Interviewer: The target is enamine deaminase RidA from Bacillus: MQKKFINPENMPATFGYSHIVEVNNAKRTIYISGQVAINTDGHIVGIGDLATQTRQVFENIKIALKTSELNFNDVVKLTFFLTDISQMAIVRDIRDQYINTNNPPASSALEVNKLIHDELLIEIEAIAVAN

The starting antibody Fv, numbered sequentially along each chain, is: VH: EVQLVQSGAEVKKPGSSVKVSCKASGYDFLKFAIHWVRQAPGQGLEWIGEIIPKYSVINYNQKFKDRATLTVDKSTSTAYMELSSLRSEDTAVYYCARTRDSLPDDDGFAIWGQGTLVTVSS VL: DIQMTQSPSSVSASVGDRVTITCKASQGIYKWLAWYQQKPGKSPKLLIYAAGNLQSGVPSRFSDSGSGTDFTLTISSLQPEDFATYFCQQTFPYPFTFGGGTKVEIK

This is the structural model for those sequences.
Amino acid sequence: MQKKFINPENMPATFGYSHIVEVNNAKRTIYISGQVAINTDGHIVGIGDLATQTRQVFENIKIALKTSELNFNDVVKLTFFLTDISQMAIVRDIRDQYINTNNPPASSALEVNKLIHDELLIEIEAIAVAN
Amino acid sequence: EVQLVQSGAEVKKPGSSVKVSCKASGYDFLKFAIHWVRQAPGQGLEWIGEIIPKYSVINYNQKFKDRATLTVDKSTSTAYMELSSLRSEDTAVYYCARTRDSLPDDDGFAIWGQGTLVTVSS
Amino acid sequence: DIQMTQSPSSVSASVGDRVTITCKASQGIYKWLAWYQQKPGKSPKLLIYAAGNLQSGVPSRFSDSGSGTDFTLTISSLQPEDFATYFCQQTFPYPFTFGGGTKVEIK
Repeated sequence: MQKKFINPENMPATFGYSHIVEVNNAKRTIYISGQVAINTDGHIVGIGDLATQTRQVFENIKIALKTSELNFNDVVKLTFFLTDISQMAIVRDIRDQYINTNNPPASSALEVNKLIHDELLIEIEAIAVAN
Repeated sequence: EVQLVQSGAEVKKPGSSVKVSCKASGYDFLKFAIHWVRQAPGQGLEWIGEIIPKYSVINYNQKFKDRATLTVDKSTSTAYMELSSLRSEDTAVYYCARTRDSLPDDDGFAIWGQGTLVTVSS
Repeated sequence: DIQMTQSPSSVSASVGDRVTITCKASQGIYKWLAWYQQKPGKSPKLLIYAAGNLQSGVPSRFSDSGSGTDFTLTISSLQPEDFATYFCQQTFPYPFTFGGGTKVEIK
């Protein structure tokens, strides 16, 4: 398997993501459902606290990755859904503690009116690949 | 040189508290988790918990959750572990340890403090 | 909590011997196992992480095998500096737990 992280010179500068992640000959592709700030006990964590919620979301993704014998170096795509996109800088700071910032995944970030529950501030889905 | 330097040995009475310090140097303190592990005399290792310094995100072993408090002082690059309601079975060497990589990779503790002996006796 | 059972608790060996130490998890931990060496009065030293990955600076005579529940640390030719206590650790899920240790002693 080969992964290439490509930022063409004729595309805009990036902010902690790659414009292109090219994957050749992966043996496994792992699709991780959108994770929200709900812990293993089923409780919403960090009500009104985006940083706490973002941390819980990334911890849930970490569990999914480790269950597949992967880590964040294997993530090729992240998609972020926020209820307030003006707070994305908080999310980027926490993201950068989890991902490989030298070869970051491709990413999308969007503002949405509402997630599945009113108290949820962020949802993140991920795609990983493995040999 | 990456180092974790811990505070000195302590002798405590049952029911008191102890606070062990772990001063980090030689790396970006905010980018790596600090773990706390103890070892009773002649015994194995026991994980107490971890703290991620940038946001003070903490994961405790449930055994210690009600008695242990993990904190950091970002300005001095120092992590702290406080254990309250001490008992004789808390007599152990307490270690701080850092993860192997700056990614949130907790698959191995590559850097260890020298250990702090805490003795709990009446 | 996942219980990590090491065996044997001690082994007597001579320089040049092949030494094997086993570690069994009470439930599947995939590849998420680390091995440590500890000498008396010293902090543990990481040998192997995420099963099969040799830590930088660790001699190639150290290796491991296994996944799931059953893991083995092998020292292919024991050296004088290898007389120590060895611990396994699972690193997924929380809480992280350690084996009881295996003391490797001079015969």

All structures and binding effects here are computed predictions, not experimental measurements.

Does light-chain Y30→S + F92→Y make the binder stick better?

Designer: No, predicted binding is far worse. In the starting design, light-chain Y30 rests against target T67 and E69, and light-chain F92 against target I63 and K66. The variant cannot be placed reliably, so neither swap can be singled out. The starting design remains the parent.

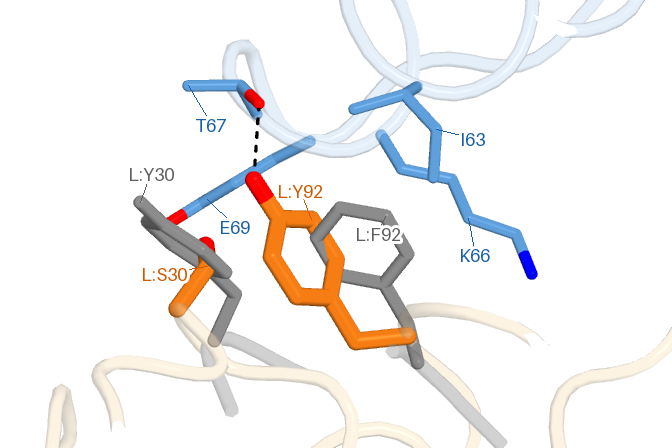
Light-chain Y30→S + F92→Y, with old side chains gray, new ones orange, and target I63, K66, T67 and E69 blue. These views use one predicted model apiece and draw its polar contacts as dashes; only those that persist from model to model count as bonds in the text.

Interviewer: What's the verdict on light-chain Y30→V + F92→D?

Designer: Unfavourable, with much weaker predicted binding. Again, no dependable pose emerges. Removing both aromatic rings and putting a charge beside target I63 plausibly spoils the packing there. The parent stays.

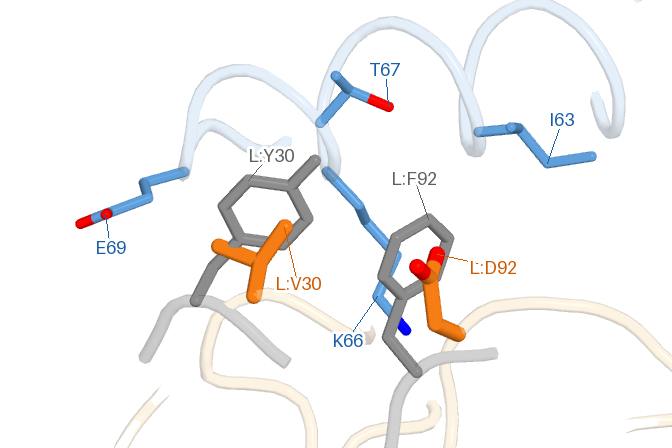
Light-chain Y30→V + F92→D, with target I63, K66, T67 and E69.

Interviewer: Would light-chain T91→W + Y94→H lose grip on the target?

Designer: No, its modelled grip tightens, and it becomes the parent. Light-chain T91 only grazes target K66, whereas W91 hydrogen-bonds to it through the backbone. Light-chain Y94 brushes target E59 and K62, and H94 only E59. Elsewhere, heavy-chain E50 gains a salt bridge to target R55, though it also nears the like-charged target E59, and heavy-chain I52 settles against that arginine. The pair may reseat the whole Fv.

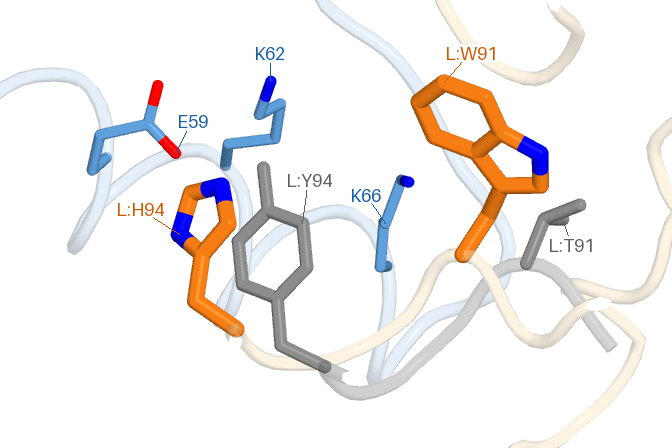
Light-chain T91→W + Y94→H, with target E59, K62 and K66.

Interviewer: Is heavy-chain I52→L worse at binding than the parent?

Designer: No, it is predicted to be better, and it carries forward. Both side chains lie against target R55 and Q97, so the contacts alone don't explain the gain. Leucine branches farther from the backbone and may fit more comfortably.

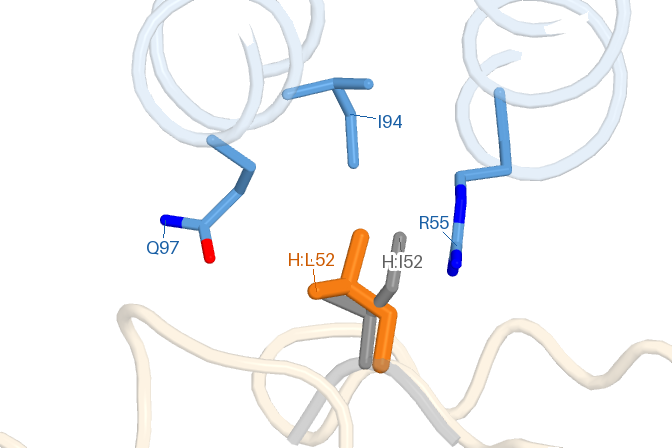
Heavy-chain I52→L, with target R55, I94 and Q97.

Interviewer: Would light-chain K31→I be a gain or a loss?

Designer: A predicted loss, so lysine stays. It leans on target E69 and makes a backbone hydrogen bond to it. Isoleucine keeps no lasting contact, and light-chain F92 slips off target I63. A branched hydrophobic residue probably suits this acidic loop position less than a flexible, positive one.

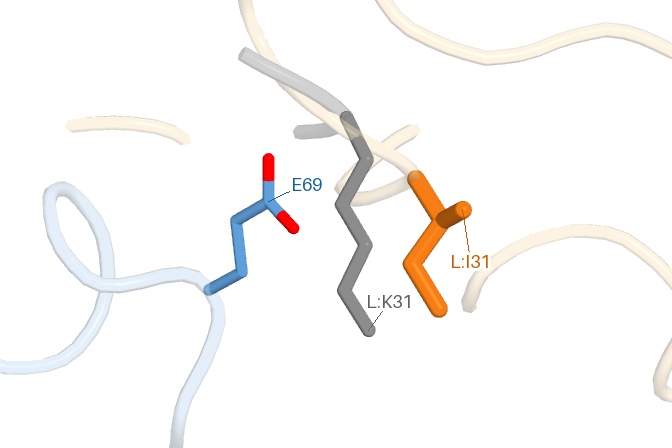
Light-chain K31→I, with target E69.

Interviewer: True or false: heavy-chain K54→I + D106→S with light-chain W32→L + F92→Y strengthens binding.

Designer: False; computed binding gets far weaker, and the parent stands. Heavy-chain positions 54 and 106 lose their salt bridges to target D93 and K62, respectively. Light-chain W32 covers target K66, E69 and L70 and hydrogen-bonds to the K66 backbone. Leucine, smaller and lacking the ring NH, keeps only the K66 packing. Light-chain Y92 retains target I63 but loses K66, and light-chain Y30 and K31 lose contacts with target E69. The damage is too widespread to assign to one swap.

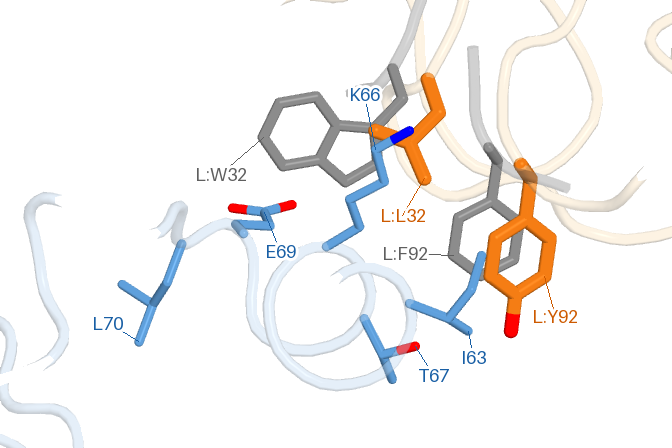
Light-chain W32→L + F92→Y, with target I63, K66, T67, E69 and L70.

Interviewer: Does light-chain H94→F make the binder stick better?

Designer: No, predicted binding stays roughly where it is. Phenylalanine sits against target E59, which histidine only skims, but a nonpolar ring may gain little beside a carboxylate. The parent keeps histidine.

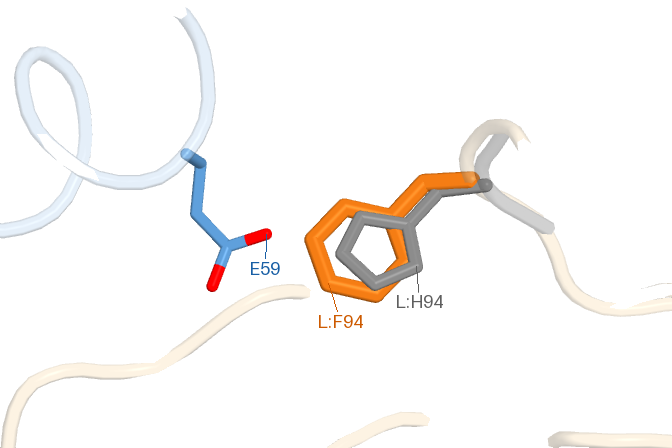
Light-chain H94→F, with target E59.

Interviewer: What's the verdict on heavy-chain L30→D?

Designer: Neutral, with modelled binding essentially unchanged. Both residues make a backbone hydrogen bond to target Q97, which probably explains why such different side chains are tolerated. Leucine stays.

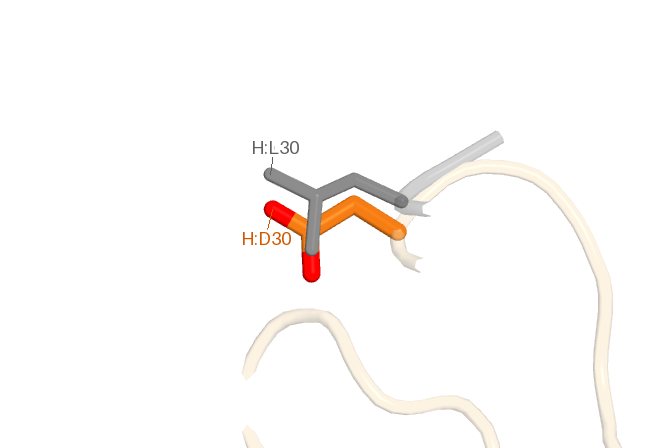
Heavy-chain L30→D, with no target residue near enough to be drawn.

Interviewer: Would heavy-chain N59→L + T99→V + L103→Q + D105→N lose grip?

Designer: No, its grip is expected to tighten, and all four swaps enter the parent. Heavy-chain L59 lies against target R55, which asparagine hardly reaches. Heavy-chain Q103 trades leucine's glancing contacts for a hydrogen bond to target T101. Heavy-chain position 99 has no stable contact either way, and 105 loses a faint one with target N71. The new packing and hydrogen bond are plausible contributors, but this trial cannot separate them.

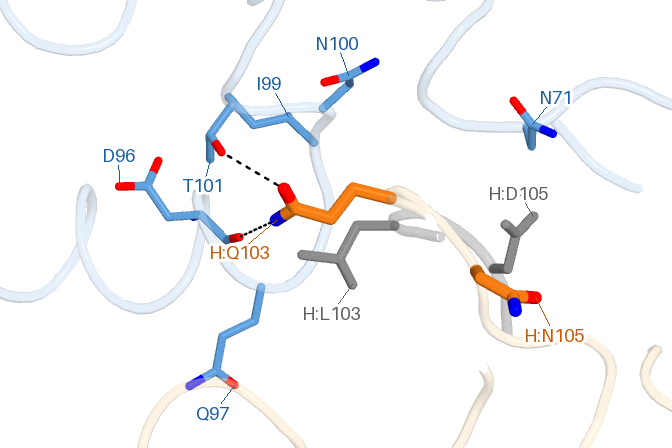
Heavy-chain L103→Q + D105→N, with target N71, D96, Q97, I99, N100 and T101.

Interviewer: Is heavy-chain F32→L + P104→K + D106→L with light-chain W91→T worse than the parent?

Designer: Yes, far worse in the prediction, and it is dropped. In the parent, heavy-chain P104 nestles against target N71 and N73, heavy-chain D106 pairs with target K62, and light-chain W91 bonds to target K66. Heavy-chain F32 makes no consistent contact. The variant has no trustworthy pose, but removing an acid and adding a lysine near two target lysines could be costly.

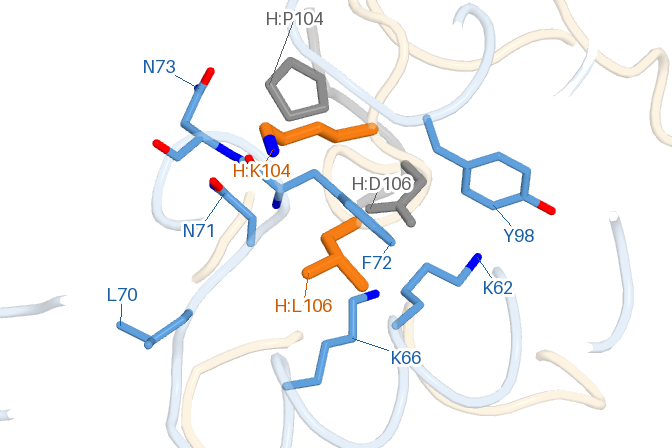
Heavy-chain P104→K + D106→L laid onto the parent's pose, with target K62, K66, N71 and N73 among the residues drawn.

Interviewer: Would light-chain F92→D alone be a gain or a loss?

Designer: A large predicted loss, so phenylalanine stays. Its ring covers target I63 and K66, while aspartate scarcely reaches K66 and forms no salt bridge. Light-chain P93 picks up target I63, but heavy-chain L30 loses its bond to target Q97, and heavy-chain D106 its packing against target K62. This spot seems to need nonpolar bulk despite the nearby lysine.

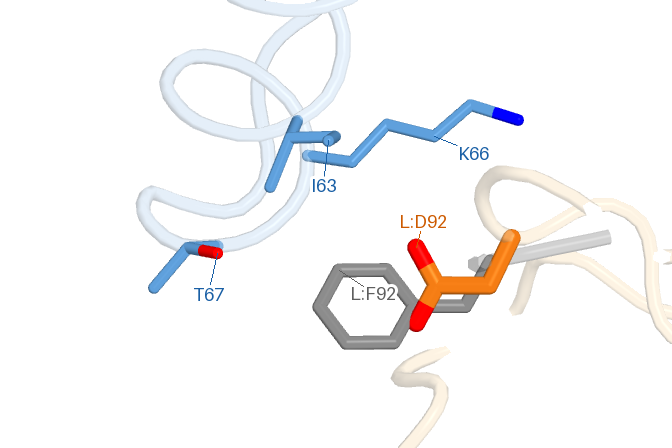
Light-chain F92→D, with target I63, K66 and T67.

Interviewer: True or false: heavy-chain V57→A + D106→P strengthens binding.

Designer: False; modelled binding weakens, and the parent stands. Alanine keeps valine's contacts with target A51, T52 and R55, whereas proline gives up the packing and salt bridge with target K62. Backbone bonds to target Q97 and E69 also disappear. New contacts, including a salt bridge from heavy-chain D107 to target K66, don't compensate. The proline swap is the likelier cause, though it isn't isolated.

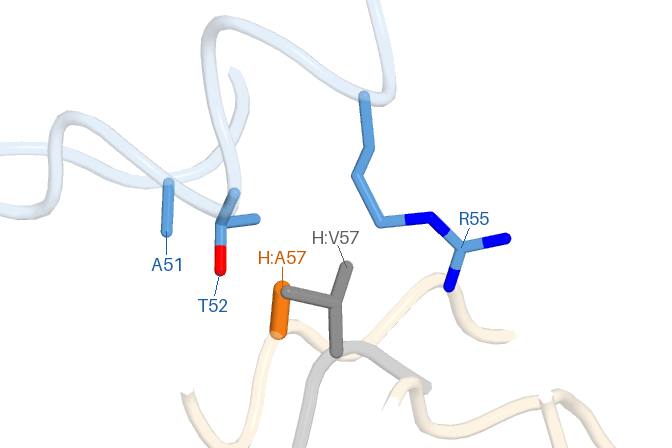
Heavy-chain V57→A, with target A51, T52 and R55.

Interviewer: Does heavy-chain K54→R make the binder stick better?

Designer: No, expected binding is about the same, and lysine stays. Arginine still rests against target D93 but lacks lysine's salt bridge, suggesting that this bridge is dispensable, at least while a positive charge remains nearby.

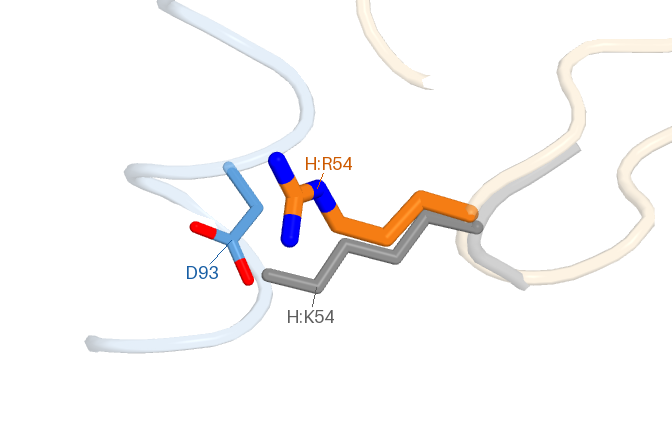
Heavy-chain K54→R, with target D93.

Interviewer: What's the verdict on heavy-chain Q103→S?

Designer: Neutral. Predicted binding hardly moves, so glutamine stays. Its hydrogen bond to target T101 gives way to one from serine to the backbone of target I99. This loop seems to accept either polar partner.

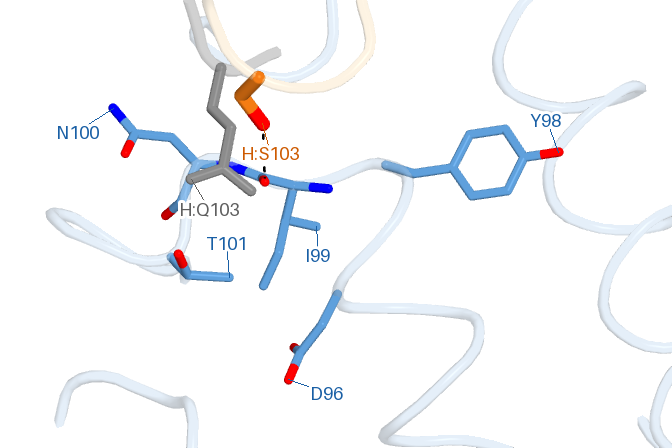
Heavy-chain Q103→S, with target D96, Y98, I99, N100 and T101.

Interviewer: Would heavy-chain K31→E + V57→I with light-chain Y30→H + F92→L lose grip?

Designer: Yes, its computed grip loosens sharply, and the parent is kept. Heavy-chain position 31 only brushes target Q97 either way, and heavy-chain I57 exchanges target T52 for I94. Light-chain H30 keeps tyrosine's partners, but light-chain L92 loses target I63 and light-chain K31 loses its backbone bond to target E69. Those losses may matter most, though any of the four swaps could contribute.

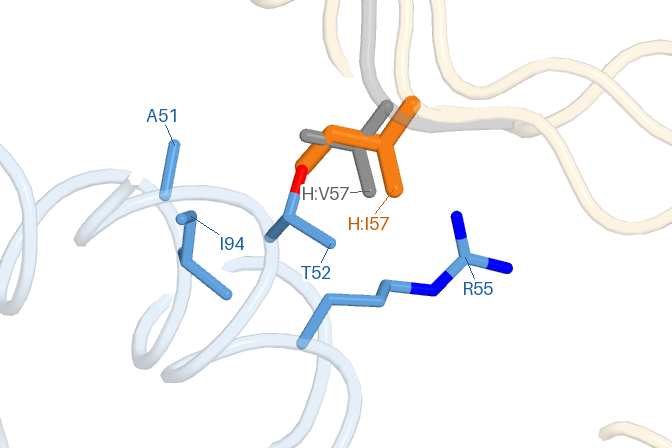
Heavy-chain V57→I, with target A51, T52, R55 and I94.

Interviewer: Which design comes out best?

Designer: The one carrying light-chain T91→W + Y94→H and heavy-chain I52→L + N59→L + T99→V + L103→Q + D105→N. It is predicted to bind far better than the starting design, with a confidently modelled interface.

Its sequence is: VH: EVQLVQSGAEVKKPGSSVKVSCKASGYDFLKFAIHWVRQAPGQGLEWIGEILPKYSVILYNQKFKDRATLTVDKSTSTAYMELSSLRSEDTAVYYCARVRDSQPNDDGFAIWGQGTLVTVSS VL: DIQMTQSPSSVSASVGDRVTITCKASQGIYKWLAWYQQKPGKSPKLLIYAAGNLQSGVPSRFSDSGSGTDFTLTISSLQPEDFATYFCQQWFPHPFTFGGGTKVEIK

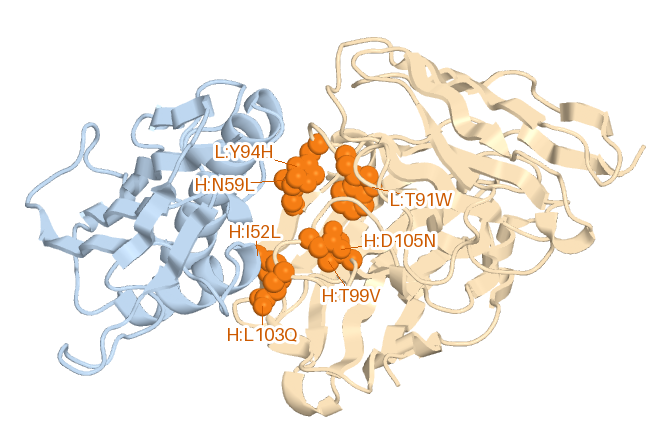
The whole final complex, with the target pale blue, the binder pale orange and side chains that differ from the start as orange spheres.

Interviewer: What does this target want from a binder?

Designer: Along target I63 to L70, the predictions favour light-chain aromatics: Y30, W32, W91 and F92, with light-chain K31 beside target E69. Single swaps support F92 and K31, while evidence for the others comes from combinations.

Around target R55, they favour aliphatic side chains at heavy-chain 52, 57 and 59, with leucine preferred to isoleucine at 52 and heavy-chain E50 supplying the opposite charge. Heavy-chain K54 and Y55 hold target D93. Heavy-chain P104 fits against target N71 and N73, and heavy-chain D106 pairs with target K62. Every variant lacking that acid fares worse, though always alongside other swaps.

There is room for leucine or aspartate at heavy-chain 30, lysine or arginine at heavy-chain 54, glutamine or serine at heavy-chain 103, and histidine or phenylalanine at light-chain 94. The predictions argue against an acid at light-chain 92, isoleucine at light-chain 31, and combinations that strip away the light-chain aromatics or the acid facing target K62.